Designing a minibinder against a plasmid stabilization protein

The target is a plasmid stabilization protein from Geoalkalibacter subterraneus.

Target sequence: MAHRIVWSPQALSDVEGIAEYIEQDSPFYARTVVARIVAATRNLVQFPMTGRVVPEMRDFAFREVFAFNYRIIYQVEETVVTIVAVVHGKRLLDTGCDE

Starting binder sequence: QRSEEKRQKFRKLIISMAEMYEKGMEKIEEIKEKAEEEEEEEESEEEVEEEIEKIEEKIDKYEKLFEGELGVVLSL

Predicted complex (target, then binder):
Amino acid sequence: MAHRIVWSPQALSDVEGIAEYIEQDSPFYARTVVARIVAATRNLVQFPMTGRVVPEMRDFAFREVFAFNYRIIYQVEETVVTIVAVVHGKRLLDTGCDE
Amino acid sequence: QRSEEKRQKFRKLIISMAEMYEKGMEKIEEIKEKAEEEEEEEESEEEVEEEIEKIEEKIDKYEKLFEGELGVVLSL
Repeated sequence: MAHRIVWSPQALSDVEGIAEYIEQDSPFYARTVVARIVAATRNLVQFPMTGRVVPEMRDFAFREVFAFNYRIIYQVEETVVTIVAVVHGKRLLDTGCDE
Repeated sequence: QRSEEKRQKFRKLIISMAEMYEKGMEKIEEIKEKAEEEEEEEESEEEVEEEIEKIEEKIDKYEKLFEGELGVVLSL
């Protein structure tokens, strides 16, 4: 059972911002980082549970894998894996999803 | 304007790569499922592995093209 990978607008914006920040110093390194981030999602099609549950999220459907020091946060659903955010490892996610 | 074109090309490349991963891995899963269910011939395992390797090789080549195109887009 293969999952479809969907990139949320927020995750695309995150990767764009990462690339823009790095390319000020090294366009080549920006390319390398973006490529690694995207490649890190490759296995999620077959193995969506390979990432660990995001500790600051209360929903076990949210998991993360890593590329360099970036956290690639994704949501696992029945047939879809949605990449929801890409953040630097020092940044904590907002967990205010309770109401 | 040029910045917005760069952003749209950038997003398009990422989405396109995600689609390639999906298609490639879906095909690999189909091949594996058929092989597990049929169990007809001993030599078929070798043929299945070769078929999977070809798909993985295509994905690898696409990743190289993707990285190259990223370099072009980021240079704009």

All structures and effects described here are computed predictions, and none has been measured in the lab.

The first variant is Y21W/E29M/E56P. In the binder's first helix, Y21 rests against target V38 and R42, and E29 hydrogen-bonds to target Q46. E56, in the second helix, grazes target R42. The combination is likely a setback, so the starting design remains the reference, the best design so far. W21 reaches further, adding target I5, A39 and T41, but M29 and P56 make no lasting contact, and binder I59 loses target R42. The missing hydrogen bond or a proline disturbing the helix could be responsible, but the three substitutions cannot be judged separately.

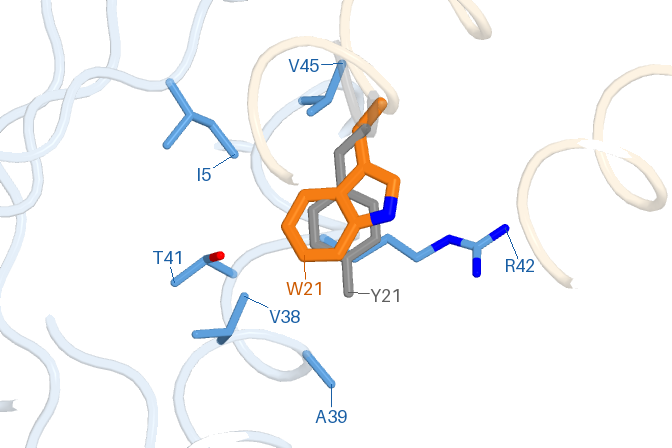
Y21W with target I5, V38, A39, T41, R42 and V45, showing the old side chain in gray, the new one in orange and the target's residues in blue. Each close-up shows one of several predicted models, with close polar atoms joined by dashes; the text goes by what most predictions agree on, which may be fewer bonds.

R2W changes an arginine in the binder's N-terminal loop that has no steady hold on the target. Predicted binding by this variant surpasses that of the reference, and it becomes the new reference. W2 lies against target E16, A19, E20 and E23 and hydrogen-bonds to E23. The broad indole ring probably helps by covering alanine and the carbon stems of the glutamates while still offering a hydrogen bond donor.

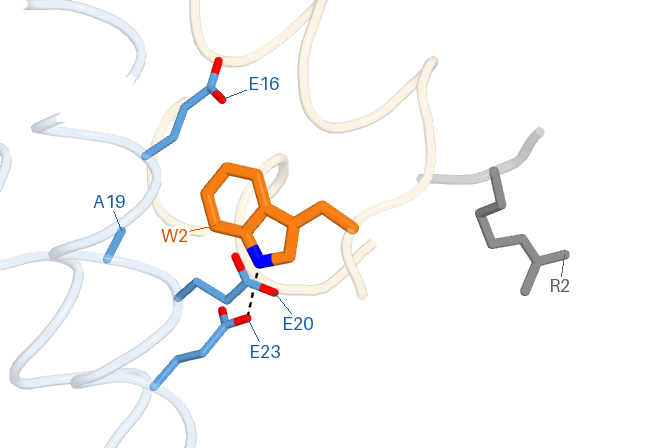
R2W with target E16, A19, E20 and E23, the old binder laid onto the new pose.

E69K reverses the charge of a second-helix residue that has no regular partner on the target. Its predicted effect on binding is neutral, and it is not kept. K69 finds no partner either, which probably explains why the sign of the charge matters so little.

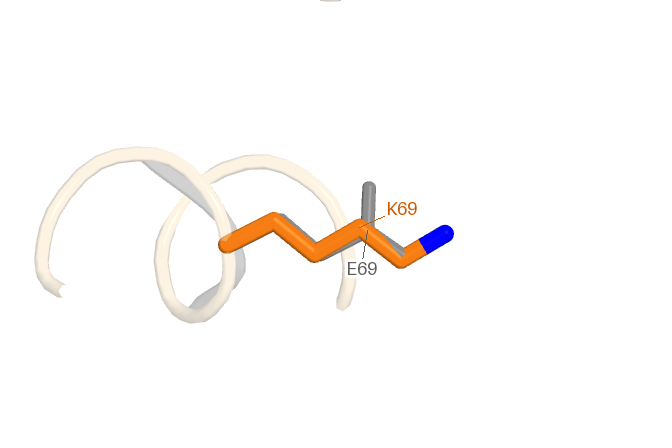
E69K, with no target residue close enough to draw.

I15E replaces a first-helix isoleucine that brushes target L12. Once it is introduced, the modelled interaction is essentially unchanged, and I15 stays. The glutamate brushes L12 too. Burying a charge is usually costly, so this tolerance suggests a position at the exposed rim of the interface.

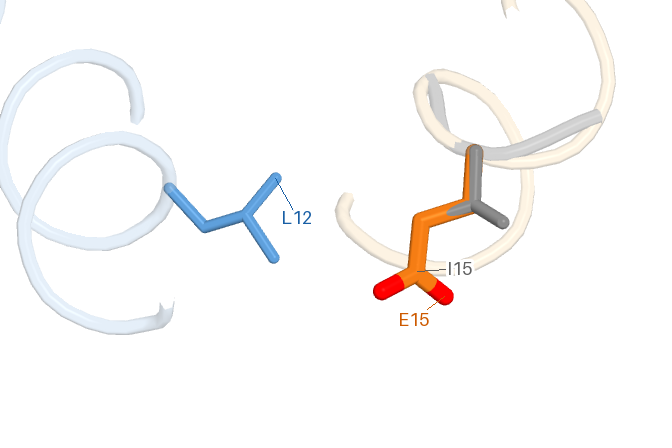
I15E beside target L12.

E56D shortens the second-helix glutamate that grazes target R42. It is likely a major setback, and the reference stands. D56 has no steady target contact. Aspartate keeps the charge but suits helices less well than glutamate, which may contribute, though losing so faint a contact does not explain so large a drop.

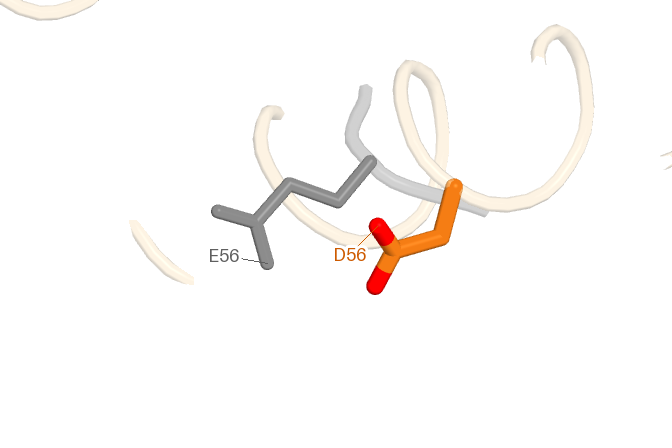
E56D, with the old binder laid onto the new pose and no target residue near enough to draw.

Next comes R7E/M25Y/L74T. In the first helix, R7 forms a salt bridge with target E16 and M25 leans on target V45 and Q46. L74, at the end of the second helix, lies against target A30 and R31. Predicted binding resembles that of the reference, and the set is not adopted. E7 puts a like charge beside target E16, and T74 only skims target E23, while Y25 keeps the methionine's partners and adds a hydrogen bond to target R42. Gains and losses may cancel, or each may be small.

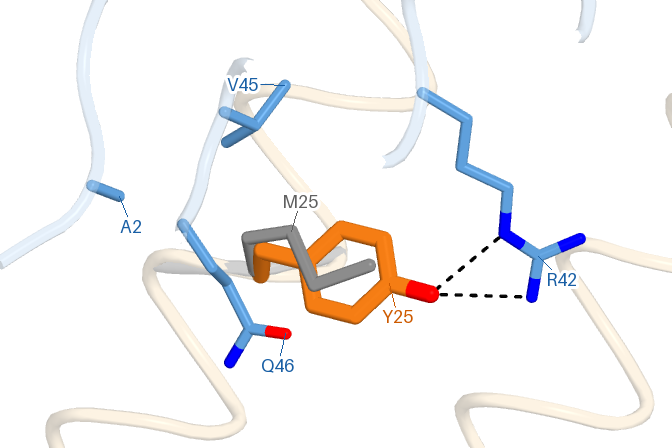
M25Y with target A2, R42, V45 and Q46.

R11Y alters a first-helix arginine that touches target L12 and forms a salt bridge with target E16. The calculation shows no real effect on binding, so R11 remains for now. Y11 touches the same two residues, with a hydrogen bond to E16 in place of the salt bridge. It looks like an even trade, suggesting that this spot does not require a positive charge.

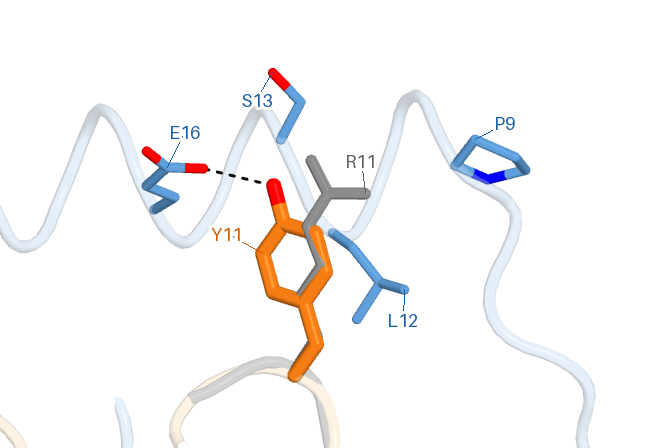
R11Y with target P9, L12, S13 and E16.

E42G removes a side chain in the binder's second helix that does not engage the target. With glycine in place, the predicted interaction holds steady, and the reference is unchanged. G42 also makes no contact, and a salt bridge appearing between binder R7 and target E20 brings no evident gain. Glycine tends to loosen helices, but seems tolerated here.

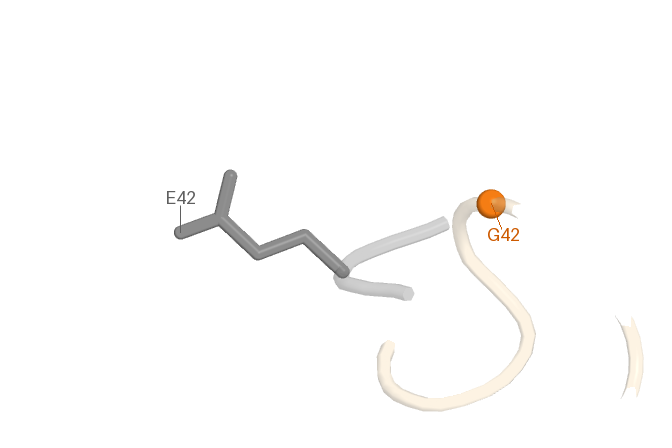
E42G, with the old binder laid onto the new pose and no target residue within drawing range.

E26Q neutralizes a first-helix glutamate in glancing contact with target A2. It is likely a wash and is left behind. Q26 meets A2 just as lightly, so the charge seems to have been doing little at this edge.

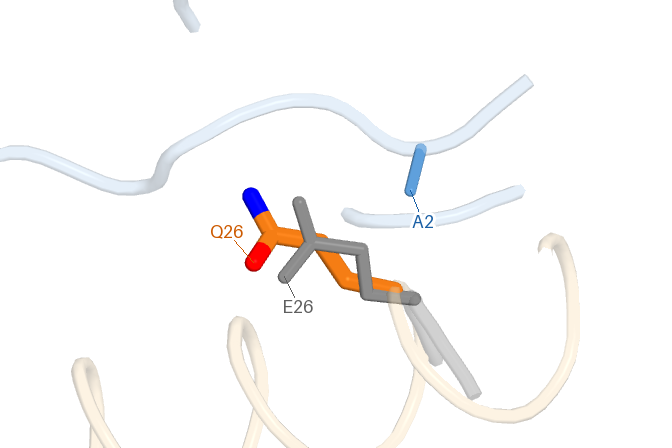
E26Q beside target A2.

W2Y/F10Q/I14V changes the loop tryptophan that covers target E16, A19, E20 and E23, along with two first-helix residues. F10 sits against target V15, E16, A19 and V34, and I14 against target W7, L12, V15 and V38. Predicted binding trails that of the reference by a wide margin, and the variant is dropped. It cannot be placed reliably on the target, so its contacts are unknown. All three side chains shrink and one turns polar, which plausibly leaves the hydrophobic patch poorly filled, but no single substitution can be blamed.

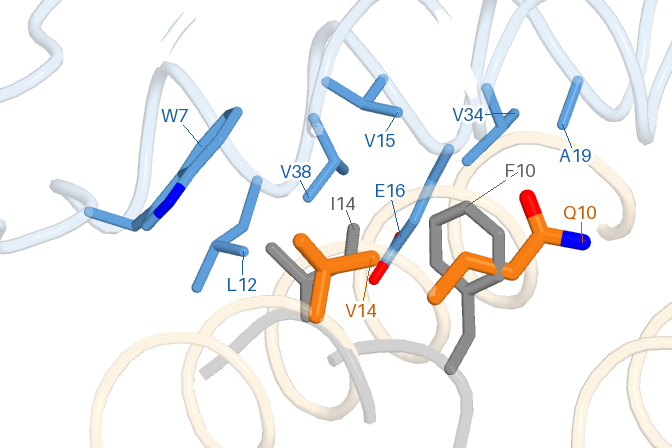
I14V and F10Q with target W7, L12, V15, E16, A19, V34 and V38, the variant laid onto the earlier design's pose.

I14F/E56D/I59H alters the isoleucine nestled among target W7, L12, V15 and V38, plus two second-helix neighbors of target R42: E56 grazes it and I59 presses against it. The computed effect on binding is strongly unfavorable, and none is kept. Yet F14 adds target V34, H59 still meets R42, and D56 now forms a salt bridge and a backbone hydrogen bond with it. Salt bridges also appear from binder R7 to target E20 and from binder E22 to target R4, while binder E63 and L70 lose close contact with target R42 and A35, respectively. E56D fared as badly alone, making it a suspect, though the contacts give no clear explanation.

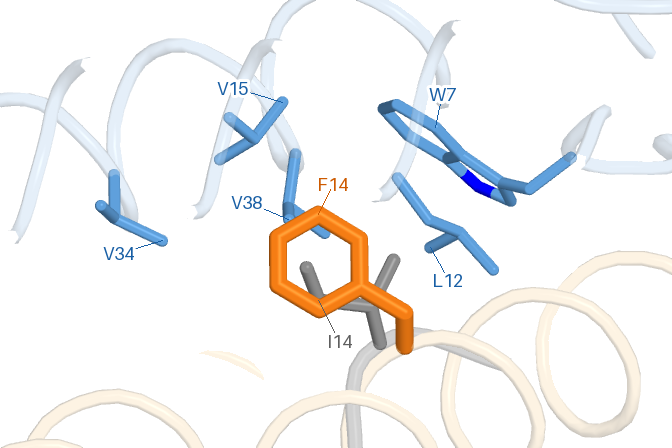
I14F with target W7, L12, V15, V34 and V38.

In F10L/R11N/L74W, the binder exchanges the phenylalanine on target V15, E16, A19 and V34, the arginine on target L12 and E16, and the leucine on target A30 and R31. Once these are introduced, the predicted interaction weakens sharply, and the reference is retained. Again the model settles on no trustworthy binding position. Both variants with this problem replace F10, hinting that its ring is an anchor, although the shorter N11 or bulky W74 could also be the cause.

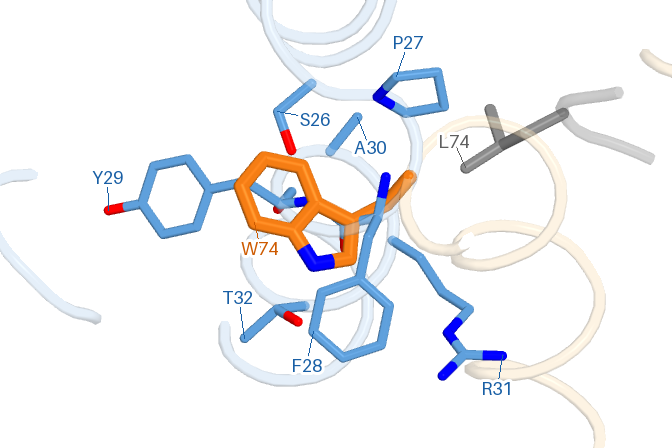
L74W with target S26, P27, F28, Y29, A30, R31 and T32, the variant laid onto the earlier design's pose.

I28V trims a first-helix residue that just reaches target Q46. It is likely of little consequence and is not carried forward. V28 keeps the same faint contact, so the extra carbon probably buried little surface. The salt bridge from binder R7 to target E20 turns up again, with no apparent benefit.

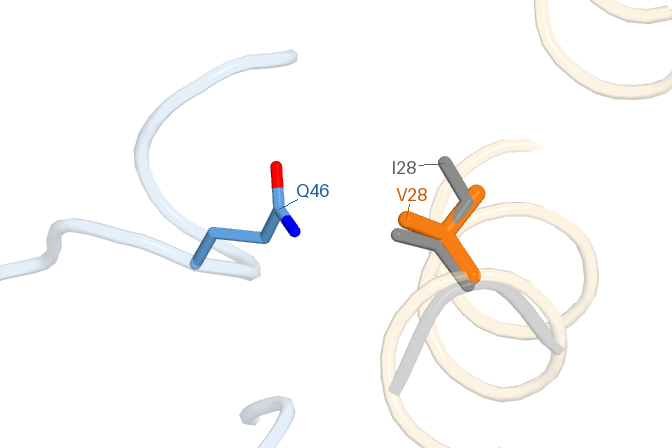
I28V beside target Q46.

R11Y/E22N/E67A replaces the arginine on target L12 and E16, a first-helix glutamate against target R4, and a second-helix glutamate against target A35. Predicted binding exceeds that of the reference, and this variant takes over, with W2 still in place. Y11 again hydrogen-bonds to target E16, and A67 only brushes target R31. N22 keeps target R4 and hydrogen-bonds to the backbone of target I5, while binder Y21 gains contact with I5 and binder M25 with target A2. An asparagine amide is well suited to pairing with the edge of a strand. Since R11Y alone was neutral, the gain probably involves E22N or E67A, but neither is tried by itself.

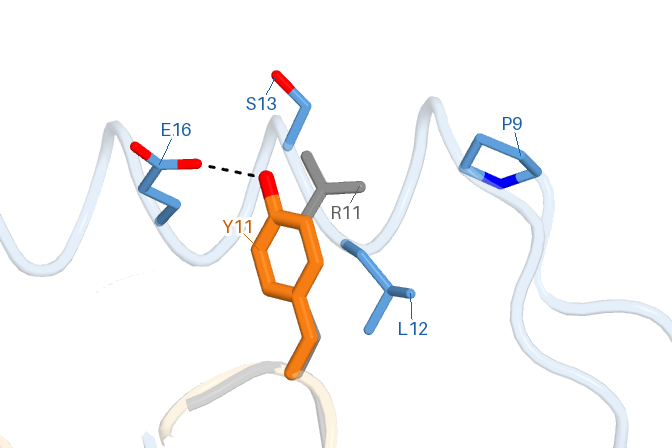
R11Y in the triple variant, with target P9, L12, S13 and E16.

L74K puts a lysine where the second helix's leucine rests on target A30 and R31. Its predicted effect on binding is heavily unfavorable, so L74 stays. K74 keeps both neighbors and adds target P27, while binder E56 loses a backbone hydrogen bond to target R42 that the current reference has. A positive charge beside target R31 may be the trouble. Polarity alone is a weaker explanation, since threonine was tolerated here alongside two other substitutions.

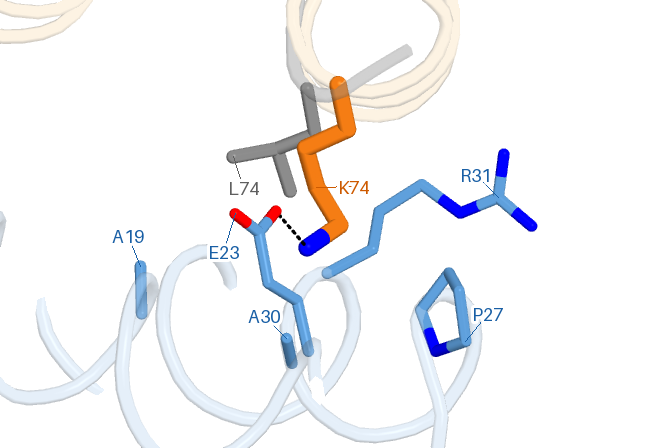
L74K with target A19, E23, P27, A30 and R31.

Y21D replaces the first-helix tyrosine that now spans target I5 and R42. With it, the modelled interaction weakens, and the tyrosine is kept. D21 forms a salt bridge with R42 but no longer reaches I5. Binder E56 and I59 also lose their hold on target R42, and binder F66 on target A35. The ring seems to support the surrounding interface in a way that one extra charge pair cannot.

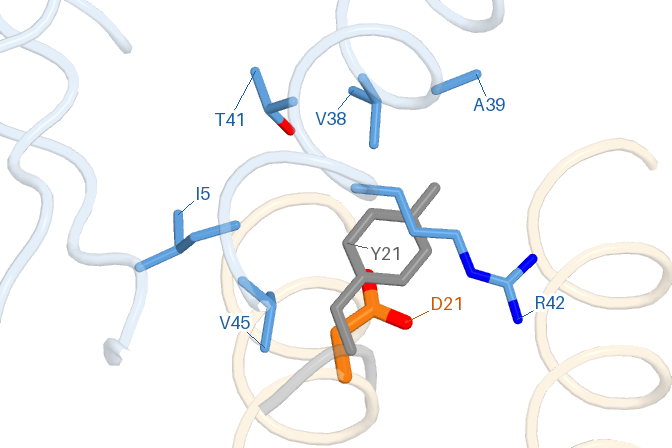
Y21D with target I5, V38, A39, T41, R42 and V45.

K32Q removes the charge from a first-helix lysine at the fringe of target Q46. It is likely to make no real difference, and the reference stays. Q32 has no lasting target contact, suggesting that the lysine's light touch was worth little.

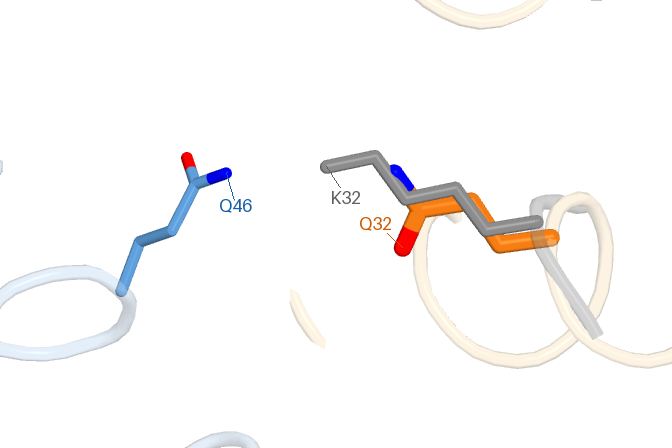
K32Q near target Q46.

Q1H/Y21D/K54R changes the N-terminal glutamine that skims target E20, the tyrosine on target I5 and R42, and a second-helix lysine with no target partner. Predicted binding falls far short of the reference, and the set is discarded. H1 makes a backbone hydrogen bond with target E20, R54 stays unengaged, and D21 again pairs with target R42. Binder E56 and I59 lose R42 as before, and binder I14 loses target V15. Y21D probably accounts for part of the drop, but the contacts do not clearly show why it is deeper this time.

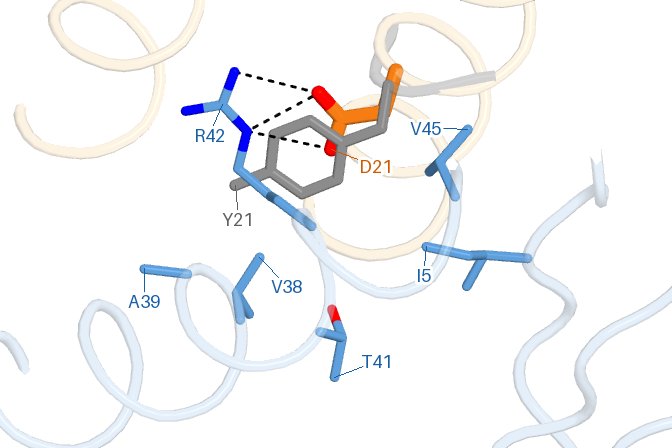
Y21D in the triple variant, with target I5, V38, A39, T41, R42 and V45.

Y21E/E29A/D60G replaces the same tyrosine and two acidic residues. E29, in the first helix, now hydrogen-bonds to the backbone of target A2, and D60, in the second, forms a salt bridge with target R42. The computed effect on binding is a large loss, and the reference holds. E21 touches target R42 and V45 but not I5, A29 only grazes A2, and G60 makes no contact. Binder M25 also loses A2, and binder E56 and I59 lose R42. Removing several neighboring supports together probably loosens this whole end of the interface.

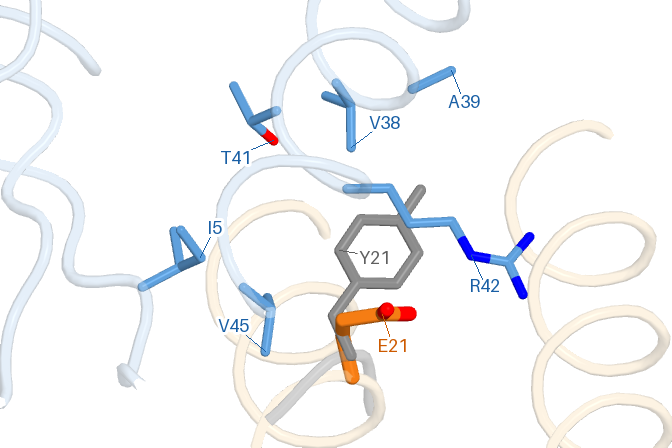
Y21E with target I5, V38, A39, T41, R42 and V45.

The best design overall is R2W/R11Y/E22N/E67A. It is predicted to bind far better than the starting design, and its interface is modelled with confidence.

Final binder sequence: QWSEEKRQKFYKLIISMAEMYNKGMEKIEEIKEKAEEEEEEEESEEEVEEEIEKIEEKIDKYEKLFAGELGVVLSL

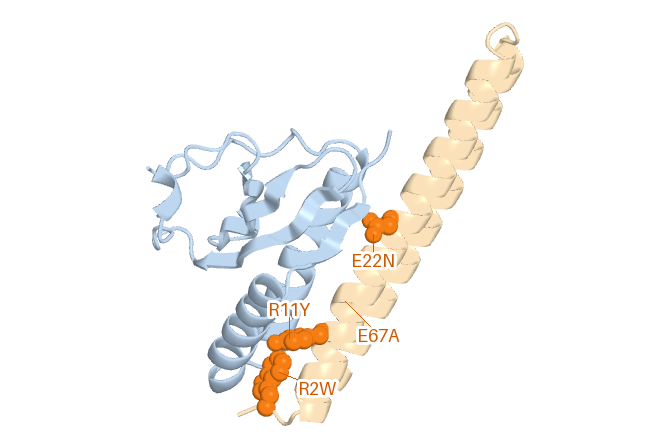
The final complex, with the target in pale blue, the binder in pale orange and the side chains that differ from the start as orange spheres.

For this target, the predictions favor a hydrophobic center, with binder F10, I14, M17, F66 and L70 covering the patch formed by target W7, L12, V15, V34, A35 and V38. The case for keeping F10 and I14 rests on combined substitutions, so their exact size requirements remain open. Beside this center, tryptophan at binder position 2 is the one gain traced to a single substitution, covering the acidic stretch from target E16 to E23. Binder K6 and R7 supply positive charges there, and position 11 accepts either arginine or tyrosine against target L12 and E16.

At the other end, the predictions favor tyrosine at binder position 21, between target I5 and R42, with binder E56, I59, D60 and E63 gathered around that arginine. Asparagine at position 22 offers a hydrogen bond to the target's strand and, together with A67, belongs to the best combination. Leucine at position 74 suits target A30 and R31.

The models argue against an acidic residue at binder position 21, aspartate at 56, lysine at 74, and shrinking several anchoring side chains at once. The substitutions tried at peripheral positions 15, 26, 28, 32, 42 and 69 change little. An added contact or salt bridge is not enough to recommend a substitution, since several variants gain one and are still predicted to bind worse.